The target was a type II toxin-antitoxin system death-on-curing family toxin from Bacillales.

Target sequence: MSEIEYLTLEDIIEAHKKGYKEFGGGAPYHADFNCVARRAFDPQAGFGTHEEYPGLFLKAAVYFHRIITSHCFSDGNKRAAILSTDLFLVLNGYELSASEDELFDFALTVADHETRPPVEDVENWIRNHVKPLDFDELSDYL

Starting minibinder sequence: MKEYSREEFERFVRRQLIRFFPDESPEEIEEAVQEFLRAYDRSGGEFSLREAYFLIVGHAIDDNLEKLRRSLR

Predicted starting complex, target first:
Amino acid sequence: MSEIEYLTLEDIIEAHKKGYKEFGGGAPYHADFNCVARRAFDPQAGFGTHEEYPGLFLKAAVYFHRIITSHCFSDGNKRAAILSTDLFLVLNGYELSASEDELFDFALTVADHETRPPVEDVENWIRNHVKPLDFDELSDYL
Amino acid sequence: MKEYSREEFERFVRRQLIRFFPDESPEEIEEAVQEFLRAYDRSGGEFSLREAYFLIVGHAIDDNLEKLRRSLR
């Protein structure tokens, strides 16, 4: 099994910037860089050889869930989570297959503390909305 | 930082271009792929998947594949 490629603080910041692009002279925002650094590490949480979040898709769910709920940015946390999670998956051989509307609706569910699922349910959702990146079928048609 | 072959880089950028520019013709997608490959070659293979991803996503928000192709030259 290939070694998992994790997101850096810079990856999450850039994901936020891209998802927040239309504010580039508009609404102000604030970023807590220490908060973001913790989010970049969250999927690697553990002690010694123990992983708190074993497996690629559980780790993706941790990025999605924690970026949404930690509010490291004053605005755009849901979009940052979506793009960060997609980046994590594509770096590791998968891609999100849900529509933009499906992704945003699920992000809203996670963001609302009344409806917030546990991370294991986020993992299940992600597993049902991914496909392998190296899908030779598509590359053959182009 | 994980190293990627030229072939892996090509597959990656082609797939992301298709995903983020679904209304563009196959010809325009292929031209963009070739510009990415030329940039990859000029970098000596140092052009990362992250860099390519964020260029593609950023220009997809503007819906401007031609601007992306120019930025790679």
């Amino acid at each position: 099994m290939s070694e998992i490629e994790y997101l850096t603080l810079e990856d999450i910041i850039e994901a936020h910037k891209k998802g927040y692009k239309e504010f580039g002279g508009g609404a102000p925002y604030h970023a807590d860089f220490n908060c973001v650094a913790r989010r970049a590490f969250d999927p690697q949480a553990g002690f010694g050889t123990h992983e708190e979040y074993p497996g690629l898709f559980l780790k993706a769910a941790v990025y999605f869930h924690r970026i949404i709920t930690s509010h490291c940015f004053s605005d755009g946390n849901k979009r940052a989570a979506i793009l960060s999670t997609d980046l994590f998956l594509v770096l590791n051989g998968y891609e999100l297959s849900a529509s933009e509307d499906e992704l945003f609706d699920f992000a809203l569910t996670v963001a609302d503390h009344e409806t917030r699922p546990p991370v294991e349910d986020v993992e299940n959702w992600i597993r049902n909305h991914v496909k392998p990146l190296d899908f030779d079928e598509l590359s053959d048609y182009l | 930082m994980k190293e990627y072959s030229r072939e892996e880089f090509e597959r990656f950028v082609r797939r992301q271009l298709i995903r983020f520019f679904p209304d563009e013709s196959p010809e325009e997608i292929e031209e963009a792929v070739q510009e990415f490959l030329r940039a990859y070659d000029r970098s000596g293979g140092e052009f990362s998947l992250r860099e390519a991803y964020f260029l593609i996503v950023g220009h997809a928000i503007d819906d401007n594949l031609e601007k992306l192709r120019r930025s790679l030259r």

All structures and effects on binding described here were computed, so they are plausible estimates rather than measurements.

The first mutation, H59A, was computed to be favorable. Neither histidine nor alanine at this position in the binder's helix 3 made a stable contact with the target, so the interface did not explain the gain. The mutant became the parent, the design on which further mutations were made.

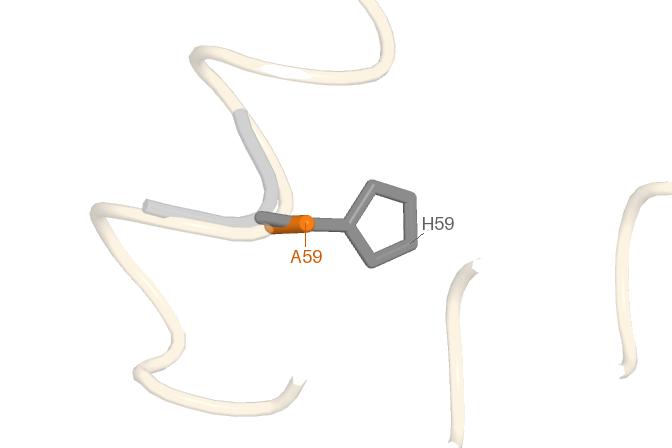
H59A, with the old side chain gray and the new one orange; target residues, blue in close-ups, were too distant to be drawn. Each close-up shows one of several predicted models, with close polar atoms joined by dashes; the description keeps to bonds found in a majority of the models.

F54L was computed to be neutral and was not kept. In helix 3, Phe54 lay against target Asp11, Glu14, Ala15, Lys18 and Leu87, whereas leucine reached only Glu14. The ring's broad coverage thus appeared dispensable in this parent.

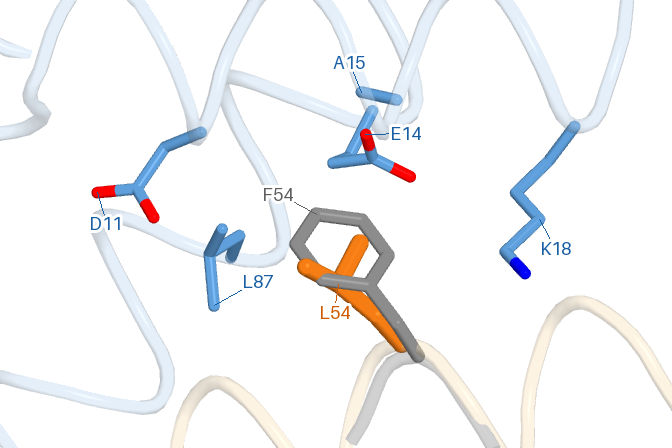
F54L beside target Asp11, Glu14, Ala15, Lys18 and Leu87.

G58Q, also in helix 3, made no appreciable computed difference. Glutamine rested against target Lys18, which glycine had only grazed, but the added contact seemed to be worth little. The parent was retained.

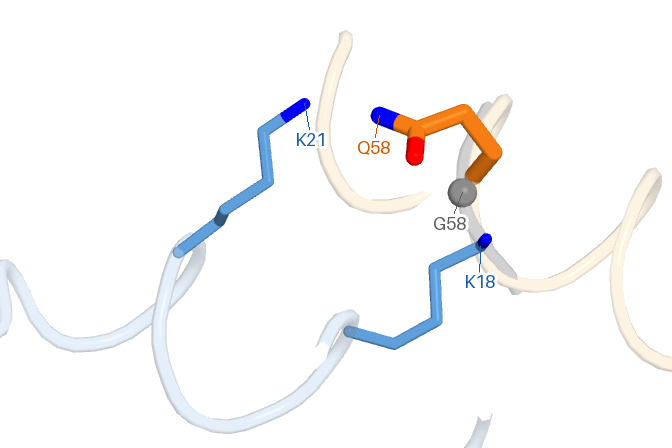
G58Q with target Lys18 and Lys21.

The double mutant F20D/R50K was computed to be unfavorable and was discarded. In helix 3, Lys50 preserved arginine's salt bridge to target Asp11 and hydrogen bond to the Tyr6 backbone, but lost Glu5. In helix 1, Asp20 placed a negative charge where phenylalanine had brushed target Asp86, and neighboring binder Arg19 lost its hydrogen bond to the target Leu96 backbone. Either mutation could have been responsible.

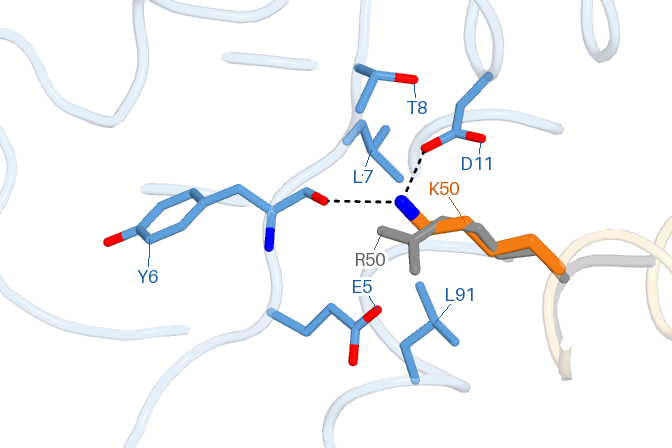
R50K with target Glu5, Tyr6, Asp11 and Leu91.

Pairing F12L with R19Y in helix 1 was computed to be strongly unfavorable. Binder Arg19 had formed salt bridges with target Asp86 and Glu95; tyrosine instead hydrogen-bonded to the backbone of target Ala98. Residue 12 traded target Val90 for Leu133, and the binder shifted on the target, perhaps for want of its charged anchor.

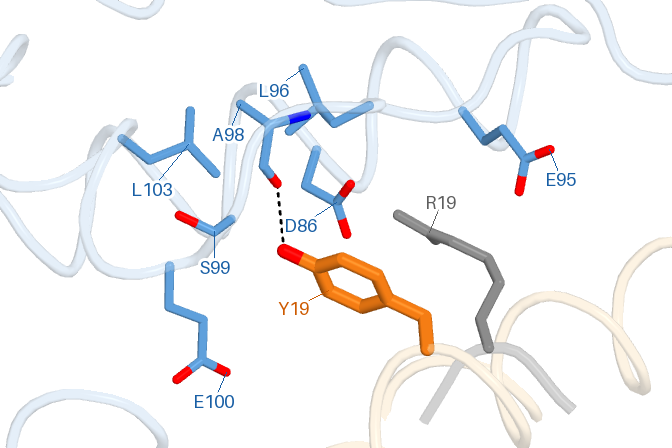
R19Y near target Asp86, Glu95, Leu96 and Ala98.

For K2E/R19L, the computed effect was strongly unfavorable. The binder could no longer be placed reliably, so its new contacts were unknown. Its loop residue Lys2 had only skimmed target Met1 and Glu5, making loss of the Arg19 salt bridges the likelier cause, although repulsion between the new glutamate and target Glu5 was also possible.

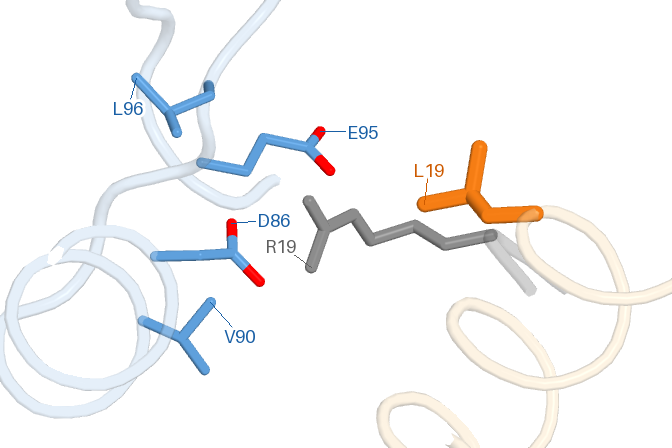
R19L with target Asp86, Val90, Glu95 and Leu96.

R15Y, in helix 1, was computed to be neutral and was not adopted. Tyrosine replaced the salt bridge to target Glu95 with a hydrogen bond, removed a positive charge near target Lys131, and extended packing from target Leu133 to Asp134, Phe135 and Leu138. These gains may have just offset the lost ion pair.

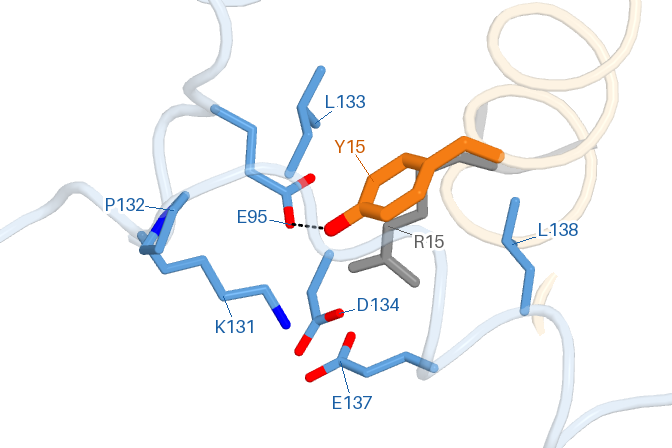
R15Y among target Glu95, Lys131, Leu133, Asp134 and Leu138.

Together, R50I and F54Y were computed to be unfavorable. Binder Ile50 lay against target Asp11, Leu87 and Leu91 but could not reproduce arginine's salt bridges or backbone hydrogen bond. Binder Tyr54 kept most of the ring's packing and hydrogen-bonded to the backbone of target Asp11 and Ala15, suggesting that the cost arose mainly at position 50.

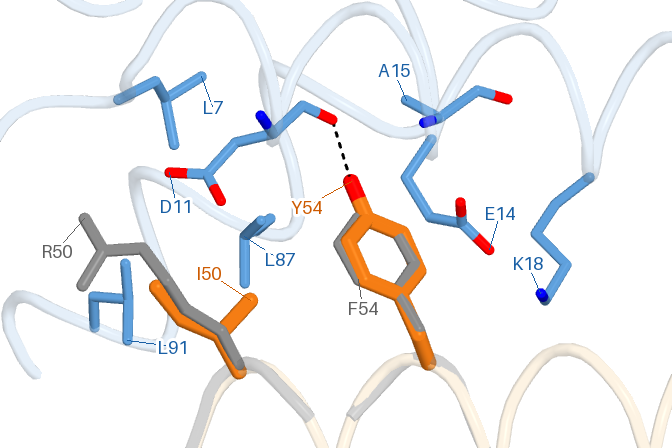
R50I and F54Y with target Asp11, Glu14, Ala15, Lys18, Leu87 and Leu91.

The R19K/V57D mutant was computed to be strongly unfavorable, and it yielded no dependable complex. Lysine conserved the charge at position 19 but lacked the broad guanidinium group suited to bridging target Asp86 and Glu95. In helix 3, aspartate put a charge where valine had contacted target Lys18 and hydrophobic Leu83. The two possible penalties could not be separated.

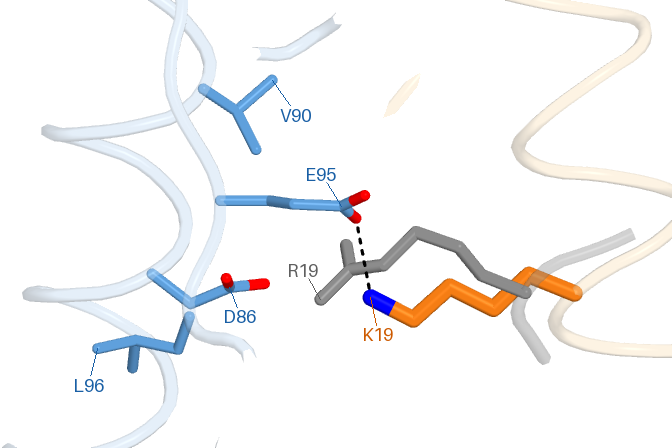
R19K beside target Asp86, Val90, Glu95 and Leu96.

F12W with R19V gave an unfavorable computed result, leaving the H59A parent in place. Binder Trp12 maintained packing against target Val90 and added a hydrogen bond to its backbone. Binder Val19, however, scarcely reached target Glu95 and formed no salt bridges, a loss that probably outweighed any benefit from tryptophan.

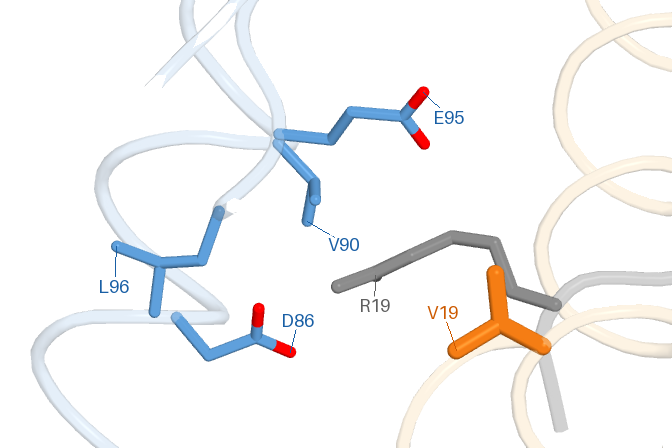
R19V near target Asp86, Val90, Glu95 and Leu96.

The combination of Q16M and R50H was computed to be favorable. In helix 1, methionine settled against target Val90 and Leu133, hydrophobic residues that glutamine had hardly reached. Binder His50 exchanged arginine's salt bridges for hydrogen bonds to the same target residues, Glu5 and Asp11, and stayed against Leu91 while losing the Tyr6 bond. Better nonpolar packing and a compact polar partner for the acids may both have helped, despite some lost contacts elsewhere. Both mutations entered the parent.

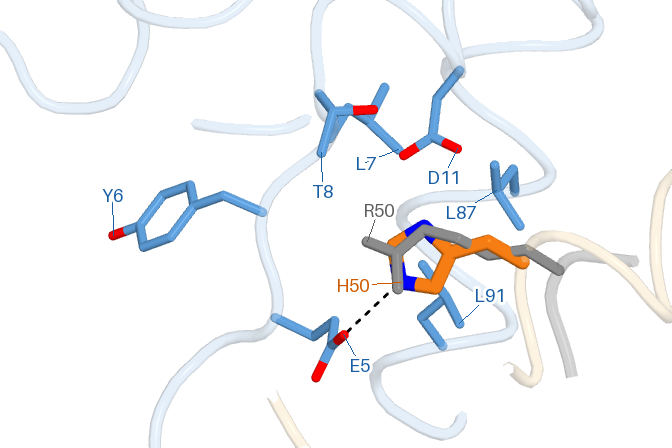
R50H with target Glu5, Tyr6, Asp11, Leu87 and Leu91.

I61M/D63N was computed to be neutral and was set aside. Methionine in helix 3 contacted target Lys18 and Glu22, as isoleucine had, while loop position 63 remained without a lasting contact. New packing elsewhere, including against target Tyr141, may have balanced the lost salt bridge between binder Asp62 and target Lys21.

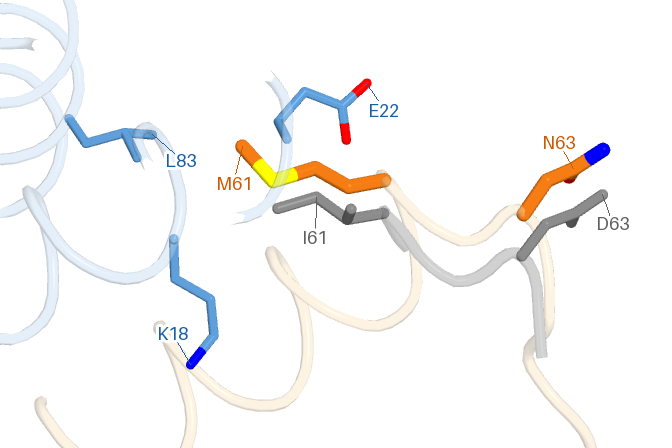
I61M and D63N with target Lys18, Glu22 and Leu83.

Introducing Y4H and F12W was computed to be favorable, and both were carried forward. Binder His4, in a loop, preserved tyrosine's hydrogen bond to target Glu5. Binder Trp12 again added a hydrogen bond to the target Val90 backbone, this time with binder Arg19 intact. The indole NH, a donor that phenylalanine lacks, offered a plausible explanation, although neither mutation was tested alone.

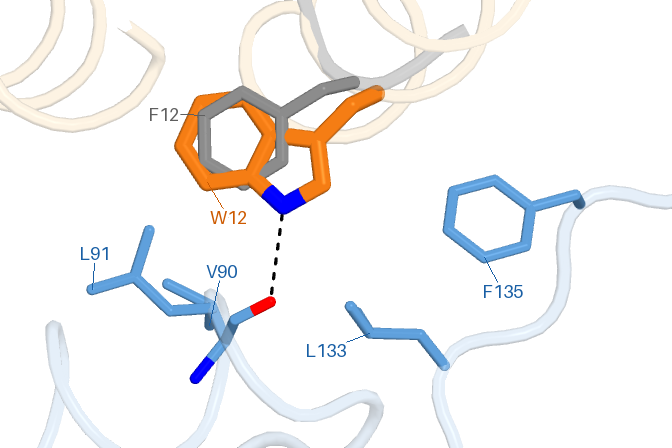
F12W beside target Val90, Leu91, Leu133 and Phe135.

P26R/G58W was computed to be unfavorable. In helix 2, Arg26 kept proline's contact with target Tyr141 and hydrogen-bonded to its backbone. Binder Trp58 covered target Lys18 and Lys21, and the salt bridge from binder Asp62 to Lys21 disappeared. Crowding of that lysine or removal of the proline may have cost more than the new contacts returned.

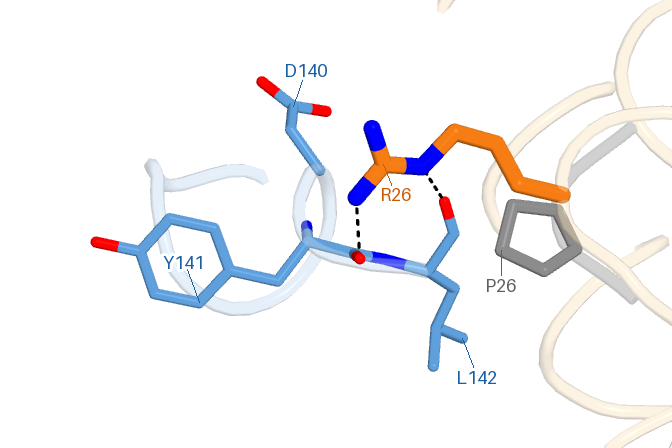
P26R with target Asp140, Tyr141 and Leu142.

A strongly unfavorable effect was computed for P26W/H50Y. No reliable binding arrangement emerged, whereas the parent had set Pro26 against target Tyr141 and His50 against target Glu5, Asp11 and Leu91. Tyrosine may have been too long for the histidine site, but a contribution from P26W could not be excluded.

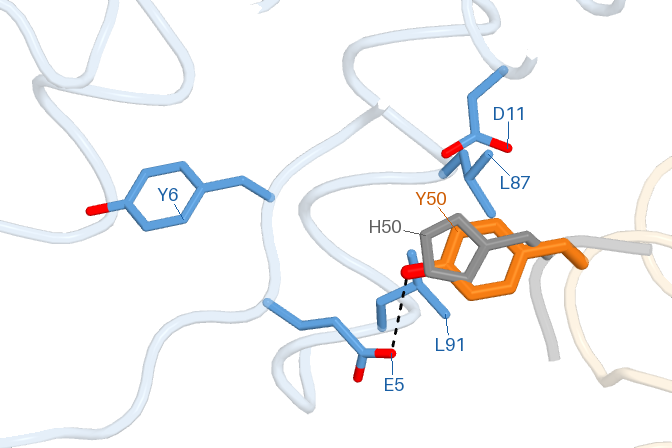
H50Y near target Glu5, Tyr6, Asp11, Leu87 and Leu91.

H50W alone was computed to be strongly unfavorable, and it likewise left the binder's placement uncertain. This isolated position 50 as sensitive. The bulky indole presumably could not fit while reproducing histidine's hydrogen bonds to target Glu5 and Asp11.

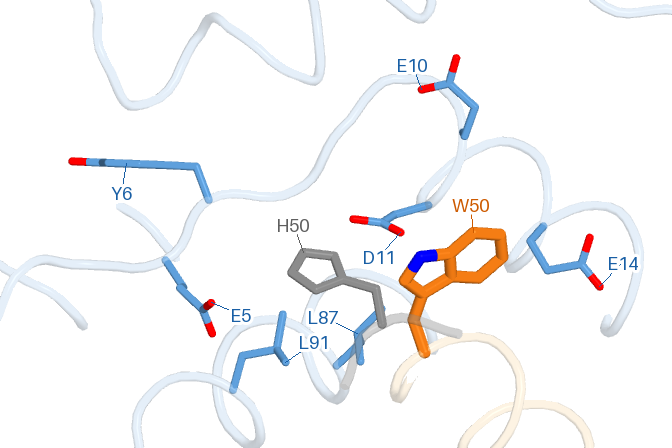
H50W among target Glu5, Asp11, Glu14, Leu87 and Leu91.

Essentially no change was computed for R14N/F54W, and the parent stood. Asn14 in helix 1 gave up a marginal contact with target Glu137. Binder Trp54 retained phenylalanine's contacts, reached target Leu83 and hydrogen-bonded to target Asp11. As with F54L, the extent of contact here seemed to matter little.

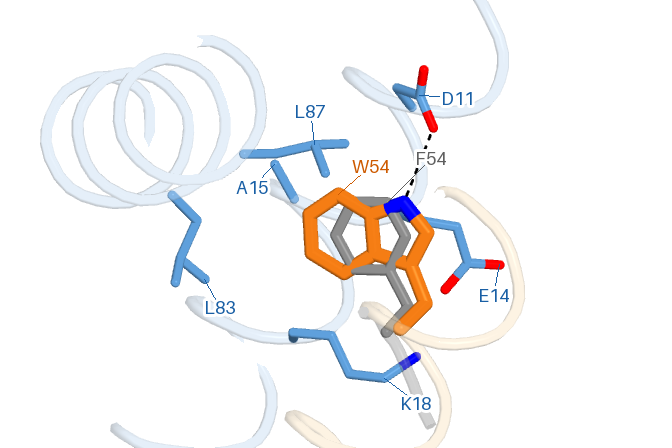
F54W with target Asp11, Glu14, Ala15, Lys18, Leu83 and Leu87.

F20I combined with E30V was computed to be strongly unfavorable. Binder Phe20 had only brushed target Asp86, and neither Ile20 nor either residue at position 30 in helix 2 engaged the target steadily. Elsewhere, binder Met16 lost target Leu133 and binder Tyr53 lost target Val90. Direct contacts did not explain so large an effect, which might have reflected altered packing within the binder.

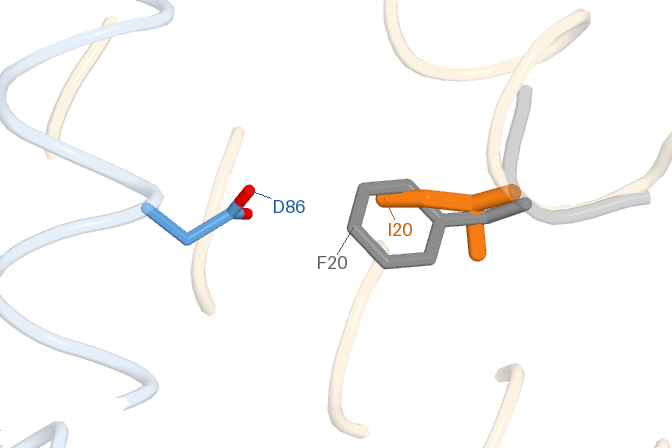
F20I beside target Asp86.

The R14A/V57Y mutant was computed to be neutral and was not retained. Binder Ala14 touched target Leu142 in place of arginine's faint contact with Glu137. Binder Tyr57 kept valine's contact with target Lys18, added Leu83 and hydrogen-bonded to Glu22, yet the enlarged interface brought no predicted advantage.

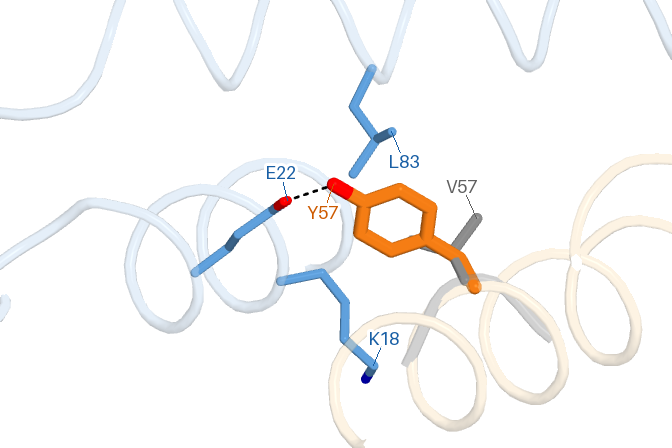
V57Y with target Lys18, Glu22 and Leu83.

The best design carried Y4H, F12W, Q16M, R50H and H59A. It was computed to be far more favorable than the starting minibinder, and its interface was predicted with confidence.

Final sequence: MKEHSREEFERWVRRMLIRFFPDESPEEIEEAVQEFLRAYDRSGGEFSLHEAYFLIVGAAIDDNLEKLRRSLR

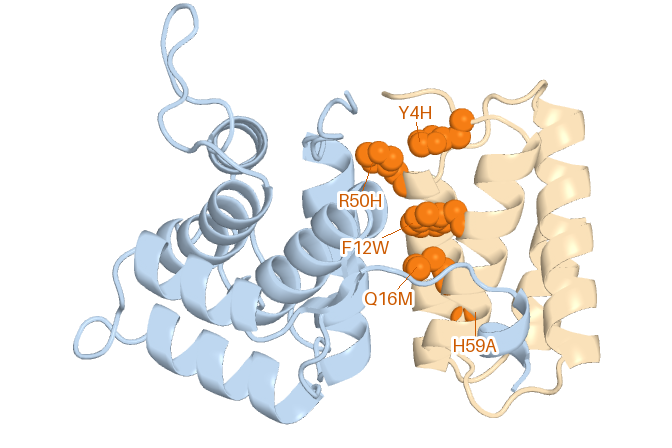
The final complex, with the target pale blue, the binder pale orange and side chains that differ from the start shown as orange spheres.

Overall, the predictions favored a binder that used helices 1 and 3 to engage two acidic sites and the adjoining hydrophobic surface. At target Asp86 and Glu95, they favored arginine at binder position 19: every mutant replacing it fared worse, even with lysine, although each carried a second mutation. At target Glu5 and Asp11, they favored a hydrogen-bonding side chain at position 50 that reached both acids, either arginine or, alongside Q16M, histidine. Around target Val90 and Leu133, the preferred designs had the largely nonpolar Trp12 and Met16, each acquired in a double mutant.

Binder Tyr53, which hydrogen-bonded to target Asp86 and lay against Leu87 and Val90, and binder Asp62, which paired with target Lys21, completed the main contacts but were never varied. Larger side chains at binder positions 15, 54, 57 and 58 added contacts without a predicted gain. The predictions argued against tryptophan at position 50 and, less directly, against tyrosine, isoleucine or lysine there, aspartate at position 57, and replacement of binder Phe20.